Scientist: The target is the [ribosomal protein bS18]-alanine N-acetyltransferase from Actinomycetota, possibly just one domain of it: MKLNLVEFSWWHVAKAHEIDKTAFNATAWTLPTFWSELTQRNRYYLALVDEKKEIVGFGGVAFNGVDADIQTMVIKPEYQKKGYGKKLLDALLEKIKENKVNRVFLEVVADNKPAISLYLSRKFEQIAKRTNYYPNGTDAVIMQLDLRTK

The starting design is a 71-residue minibinder: RKIRFRFGKENELYRKQKNEMLDYLKEKISDDGVDPEIISEFLKTFLSFLEFIEDYDIDDDEIVKLLEKLE

Co-folded model of the target and the binder:
Amino acid sequence: MKLNLVEFSWWHVAKAHEIDKTAFNATAWTLPTFWSELTQRNRYYLALVDEKKEIVGFGGVAFNGVDADIQTMVIKPEYQKKGYGKKLLDALLEKIKENKVNRVFLEVVADNKPAISLYLSRKFEQIAKRTNYYPNGTDAVIMQLDLRTK
Amino acid sequence: RKIRFRFGKENELYRKQKNEMLDYLKEKISDDGVDPEIISEFLKTFLSFLEFIEDYDIDDDEIVKLLEKLE
């Protein structure tokens, strides 16, 4: 099964929200959050779709001057550990580099070892840990990629 | 994953997005090849957006009628 990256569009929102609720539960974005992200100029979101154009993952970036934030990345469980997370992250990083960004930041649940491992493989480094950061009381690690030194 | 409590830019970008969604819906509704259930999902998604922007003013009678059937 071949998956493609496409621009995230408004018709993806309903299914993206379902995927997000399953993946993040208590820390899932609300529908208003999806609409807010979609209606801002300084955002870049991609959808990962199957050959029937059904969304199976998504992720995006917010640009803030010379810094960028990876806002979220999520892939349905049945498509994980097949290189698609790496493909999505690499595409977001390519867009970030095109925008001459100096530093990229992200926040990730401290117990999400697969996501942290992926970010480490792309030269992100942990720079902080925030206890009880998420609404459900779980910890976050803050990671940074410094594009100036690589 | 970012935590969000503040919502974004108002009227200009909302109206642009609303119009793009309306244009898309008009095109898909007139296309006999599109699955009615897919049209229903697009309409529900559109209604969610209208609730977010608090603006239900729609200049298309067919779309209004279809949205009313979603109840």

How does it sit?

Colleague: Every structure and effect on binding here is a model's prediction, with no assay behind it. The binder's opening loop lies along the target, with R1 and K2 near the target's acidic D20 and E107. Binder helices 1 and 2 cover a surface that includes the target's W10, W35 and T39.

Scientist: The first trial is T45L, in helix 2, where the threonine rests against the target's W10 and W35. Does predicted binding go up, down or stay flat?

Colleague: Up. Leucine keeps W35 and trades W10 for the target's V13 and A14. It may fit this patch better, and it generally suits a helix better than threonine does. T45L joins the best design so far.

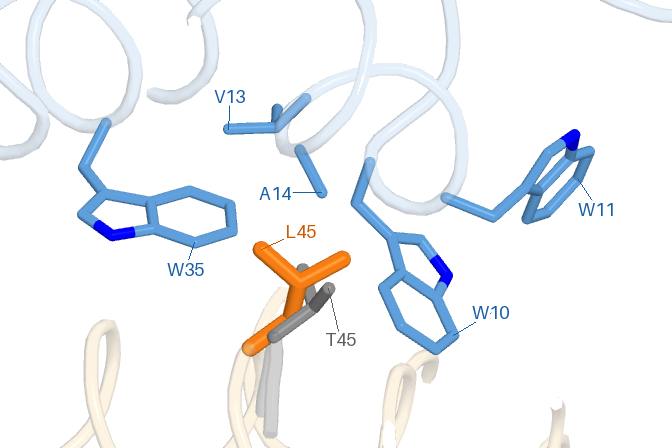
T45L near target W10, W11, V13, A14 and W35, with the old side chain gray, the new one orange and target residues blue. In every panel, a dashed line is a polar contact in that particular model; some don't hold up in repeat predictions, and the text doesn't count them.

Scientist: Loop residue F7 lies on the target's P32, T33 and S36. Would ordering F7L be expected to give me a better binder than I have now?

Colleague: No, a worse one is predicted. Leucine only grazes S36, probably because it lacks the ring's reach and broad face. F7 stays.

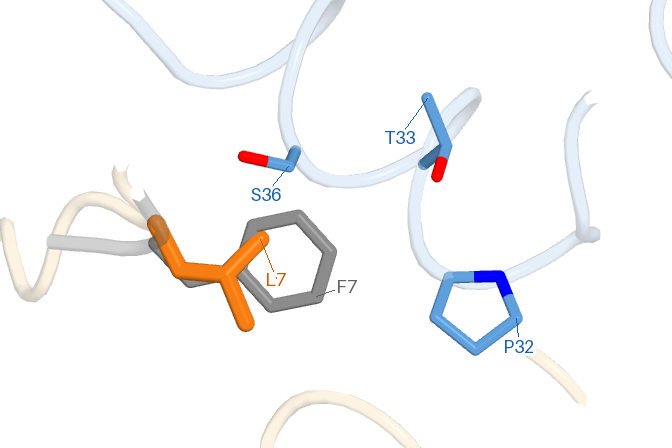
F7L with target P32, T33 and S36.

Scientist: In the same loop, F5 touches the target's W29, T33 and E37. What's the predicted effect of F5W?

Colleague: Negative. Tryptophan keeps W29 and T33 and hydrogen-bonds to E37, but the binder's R4 loses the target's Y133. The larger ring may shift the loop, so F5 remains.

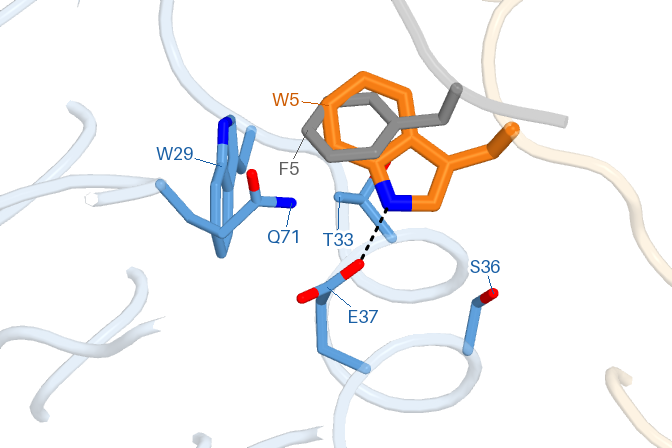
F5W with target W29, T33, S36, E37 and Q71.

Scientist: F42, in helix 2, leans on the target's W10 and W11. Is modelled binding up, down or flat with F42Y?

Colleague: Flat. Tyrosine meets the same tryptophans, and its hydroxyl seems to add nothing. The swap isn't kept.

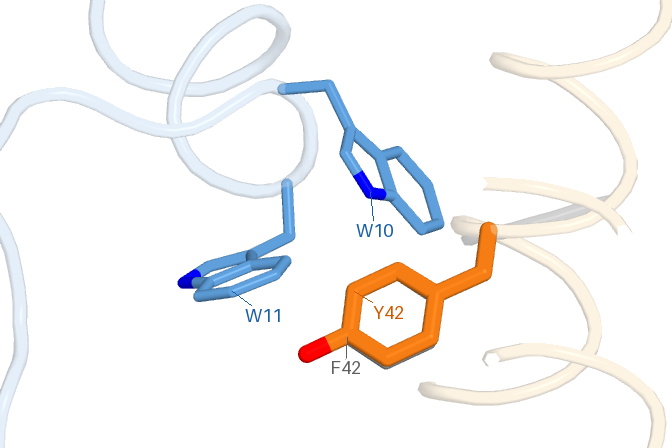
F42Y beside target W10 and W11.

Scientist: Back to L45, which contacts the target's V13, A14 and W35. Should I expect a better binder from L45N?

Colleague: No, an equivalent one is predicted. Asparagine sits against the target's W10, W11 and W35 and hydrogen-bonds to the backbone of W11 and A14. Those bonds may offset the lost hydrophobic contact, so this position needn't be greasy. L45 stays.

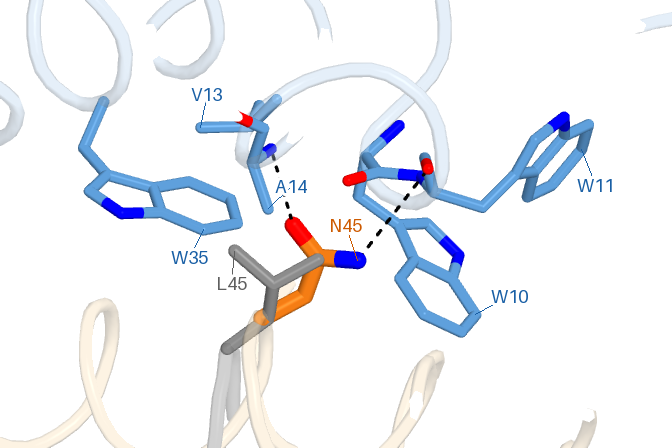
L45N among target W10, W11, V13, A14 and W35.

Scientist: Y24, in helix 1, also touches the target's W10 and W11. What's the computed effect of Y24F on binding?

Colleague: Neutral. Phenylalanine holds W10 and lets go of W11, which suggests that neither the hydroxyl nor that contact matters much. Y24 is retained.

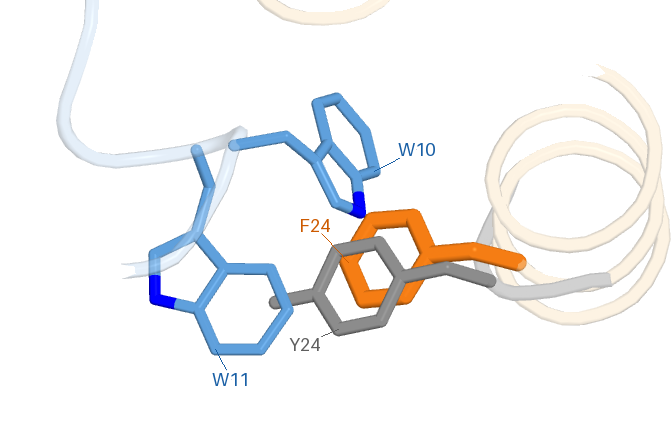
Y24F beside target W10 and W11.

Scientist: R1 forms a salt bridge with the target's D20, lies against F24, W29 and T72, and hydrogen-bonds to T72 and, backbone to backbone, E107. Which way does R1K move predicted binding?

Colleague: Down, by a lot. Lysine finds no stable contact, and the binder's K2 loses the target's W29 and Q71 too. Charge alone seems insufficient. Arginine's flat guanidinium group can lie against rings while donating hydrogen bonds, which probably anchors the loop. R1 stays.

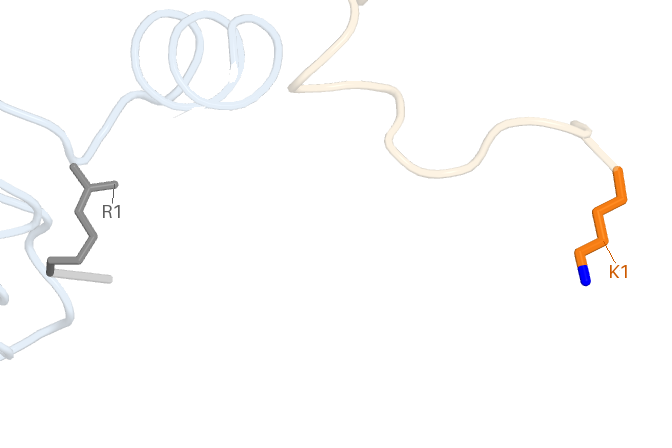
R1K, with the earlier binder laid onto the new pose.

Scientist: S48, in helix 2, touches and hydrogen-bonds to the target's W35. Would S48F be a better binder to order, going by the predictions?

Colleague: No, a far worse one. The model can't place this variant with confidence, so there are no contacts to read. Possibly the ring has no room beside W35, and it can't make serine's hydrogen bond. The swap is dropped.

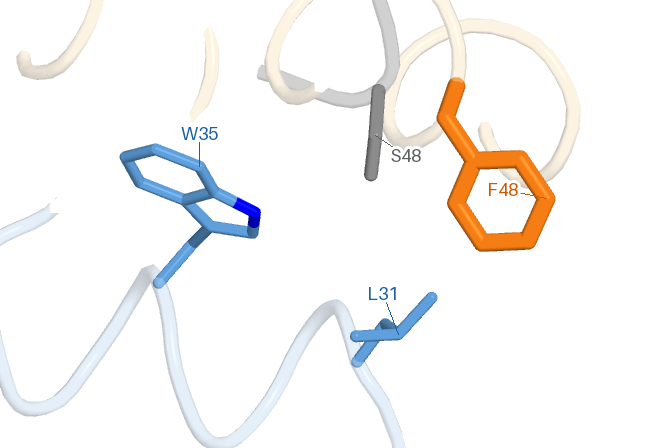
S48F with target L31 and W35.

Scientist: And S48E, replacing that same serine against the target's W35? What's the predicted effect?

Colleague: Negative, strongly so, and again the binding pose is uncertain. With both a ring and an acid faring badly, the shared problem may be size or the loss of the hydroxyl. S48 remains.

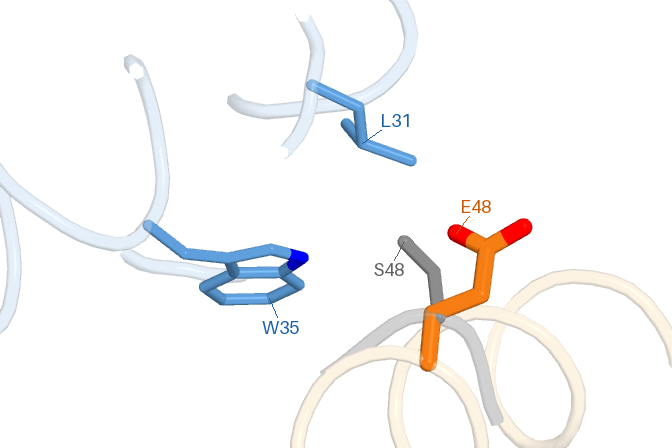
S48E with target L31 and W35.

Scientist: Next door, F49 sits on the target's W35 and T39. Up, down or flat for F49K in the model?

Colleague: Sharply down, with no reliable placement of the binder. Putting a flexible, charged chain where a ring was tucked against tryptophan is probably costly. F49 is kept.

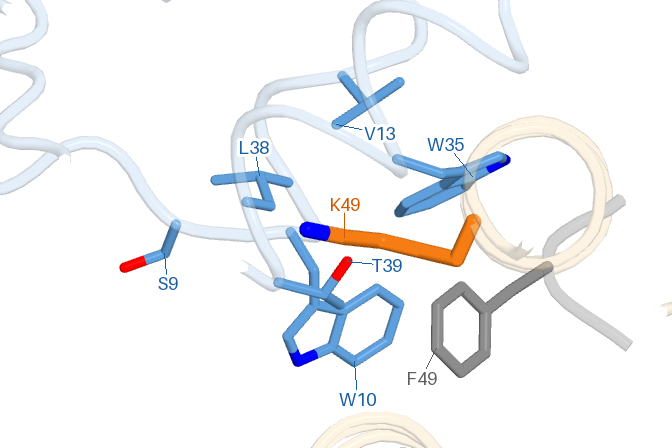
F49K laid onto the earlier design's pose, with target S9, W10, V13, W35, L38 and T39.

Scientist: Returning to F5, on the target's W29, T33 and E37, would F5Y be expected to improve my binder?

Colleague: No, it's predicted to be worse. Tyrosine settles on nothing in the target, and the binder's R4 again loses the target's Y133. Both larger, more polar rings disturb this loop, hinting at a close fit for phenylalanine, which stays.

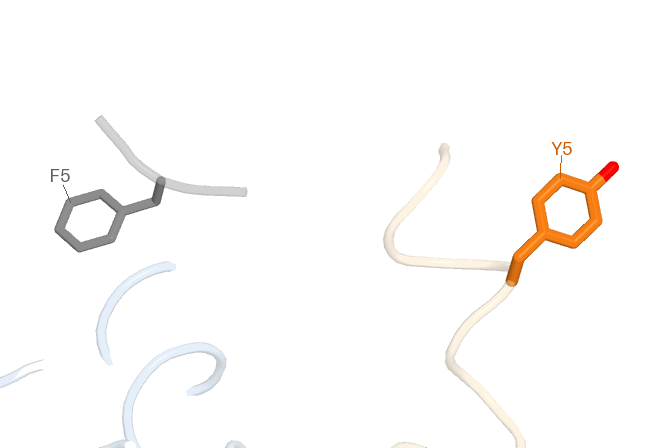
F5Y, with the earlier binder laid onto the new pose.

Scientist: What does F42H do to computed binding, given that F42 rests on the target's W10 and W11?

Colleague: The effect is neutral. Histidine touches both, so a smaller, more polar ring apparently serves as well. The best design so far is unchanged.

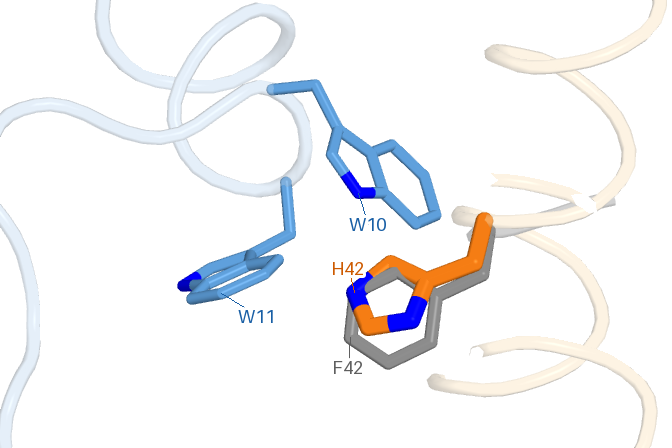
F42H beside target W10 and W11.

Scientist: Y14, in helix 1, lies against the target's T39. Does Y14A send predicted binding up, down or nowhere?

Colleague: Up, by a large margin. Alanine hardly reaches T39, but the binder's backbone gains hydrogen bonds: G8 to the target's S36, E10 to the backbone of T39, and R1 to Y134. A few side-chain contacts go, yet removing the bulky ring seems to let the loop settle closer. The best design so far now carries T45L/Y14A.

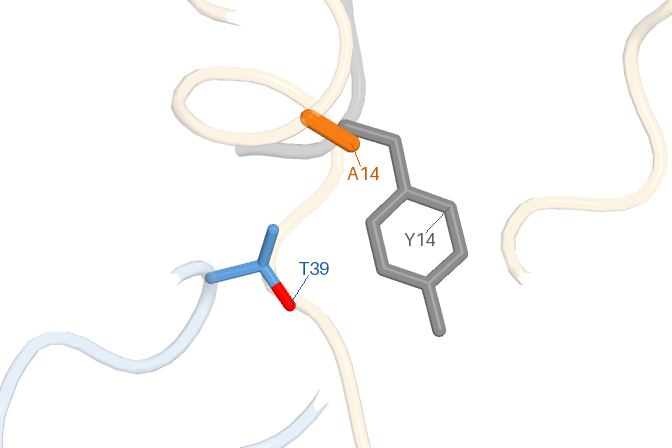
Y14A with target T39.

Scientist: In that design F49 still covers the target's W35 and T39. Would ordering F49Y get me a better predicted binder?

Colleague: No, an equivalent one. Tyrosine keeps both contacts. Set beside the lysine result, that suggests the ring matters and a hydroxyl is tolerated. F49 stays.

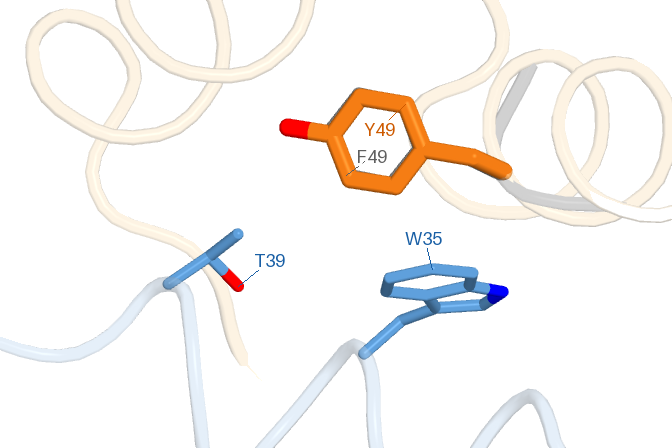
F49Y with target W35 and T39.

Scientist: Now F7Y, where the phenylalanine spans the target's P32, T33 and S36. A verdict on the modelled effect?

Colleague: Neutral. Tyrosine preserves that packing and adds hydrogen bonds to the target's T30 and T33. They bring no clear gain, perhaps because they only replace bonds to water. The swap isn't carried forward.

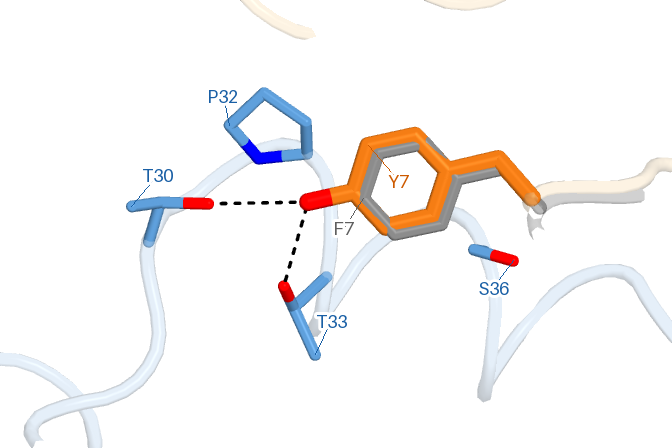
F7Y with target T30, P32, T33 and S36.

Scientist: F42 now touches only the target's W10. Is predicted binding up, down or flat with F42R?

Colleague: Down. Arginine reaches both W10 and W11, while the binder's E20 loses a hydrogen bond to W10 and its Q17 comes off the target's W35. Other contacts form, so the cause is unclear, but compact rings may suit this spot better than a long, charged chain. F42 remains.

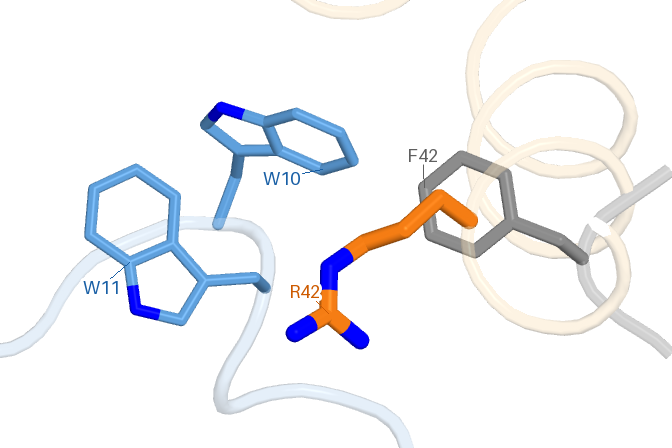
F42R beside target W10 and W11.

Scientist: K2 lies against the target's Q71, and its backbone hydrogen-bonds to W29 and Q71. Should I expect a better binder from K2E?

Colleague: No, a much worse one is predicted. Those contacts vanish, and glutamate sits close to the target's E107. The binder's R1 also loses its bonds to the target's T72 and Y134, and I3 leaves Y133. Repulsion between the acids probably unseats the loop. K2 stays.

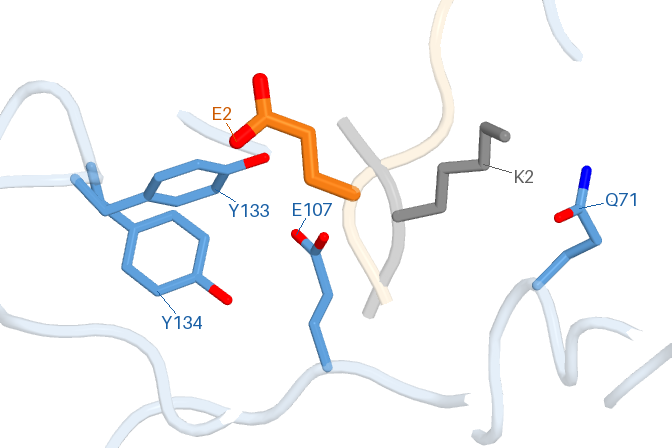
K2E with target Q71, E107, Y133 and Y134.

Scientist: F52, in helix 2, contacts the target's P32, W35 and S36. What's the predicted effect of F52L?

Colleague: Negative, and large. Leucine touches the same residues, so the contacts don't explain it. Perhaps a flat ring fits against proline and tryptophan more fully. The swap is not kept.

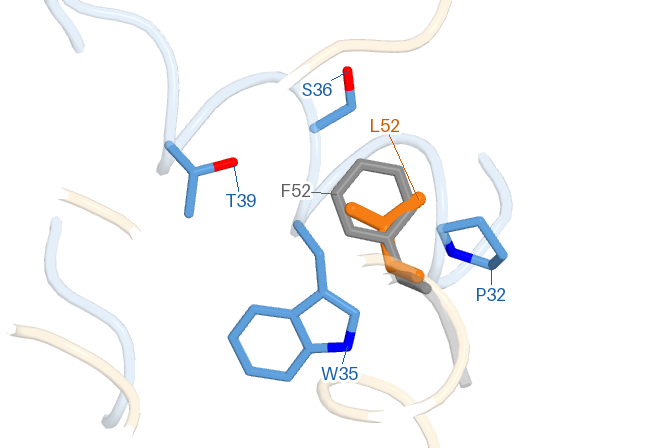
F52L with target P32, W35, S36 and T39.

Scientist: Which design comes out best overall?

Colleague: The one with T45L/Y14A, predicted to bind far better than the start, with a confidently modelled interface: RKIRFRFGKENELARKQKNEMLDYLKEKISDDGVDPEIISEFLKLFLSFLEFIEDYDIDDDEIVKLLEKLE

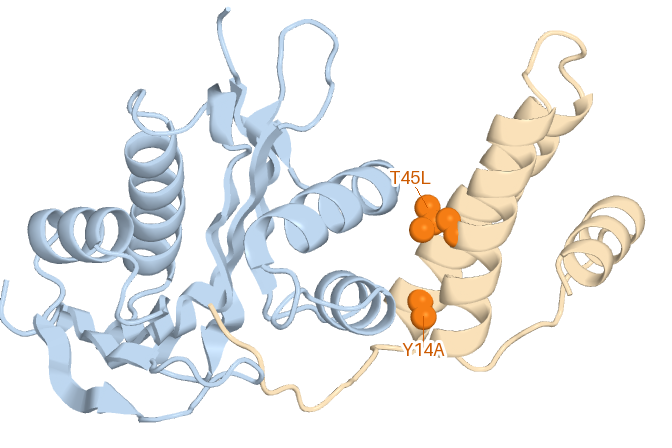
The final complex, with the target pale blue, the binder pale orange and side chains that differ from the start as orange spheres.

Scientist: So what does this target want from a binder?

Colleague: The predictions favor a well-seated opening loop. That means arginine at binder position 1, against the target's D20, F24 and W29, and lysine over an acid at 2, near the target's E107. Phenylalanine does best at 5, and either phenylalanine or tyrosine suits 7. In helix 1, alanine at 14 is favored over tyrosine, apparently letting the loop's backbone bond to the target's S36 and T39.

Around the target's W35, they favor serine at binder position 48, phenylalanine or tyrosine at 49, and phenylalanine at 52. Leucine and asparagine do about equally well at 45, while positions 24 and 42, by the target's W10, accept each ring tried.

They argue against lysine at 1 or 49, larger rings at 5, bulk at 48, arginine at 42, and leucine at 7 or 52. Extra side-chain hydrogen bonds don't by themselves ensure better predicted binding.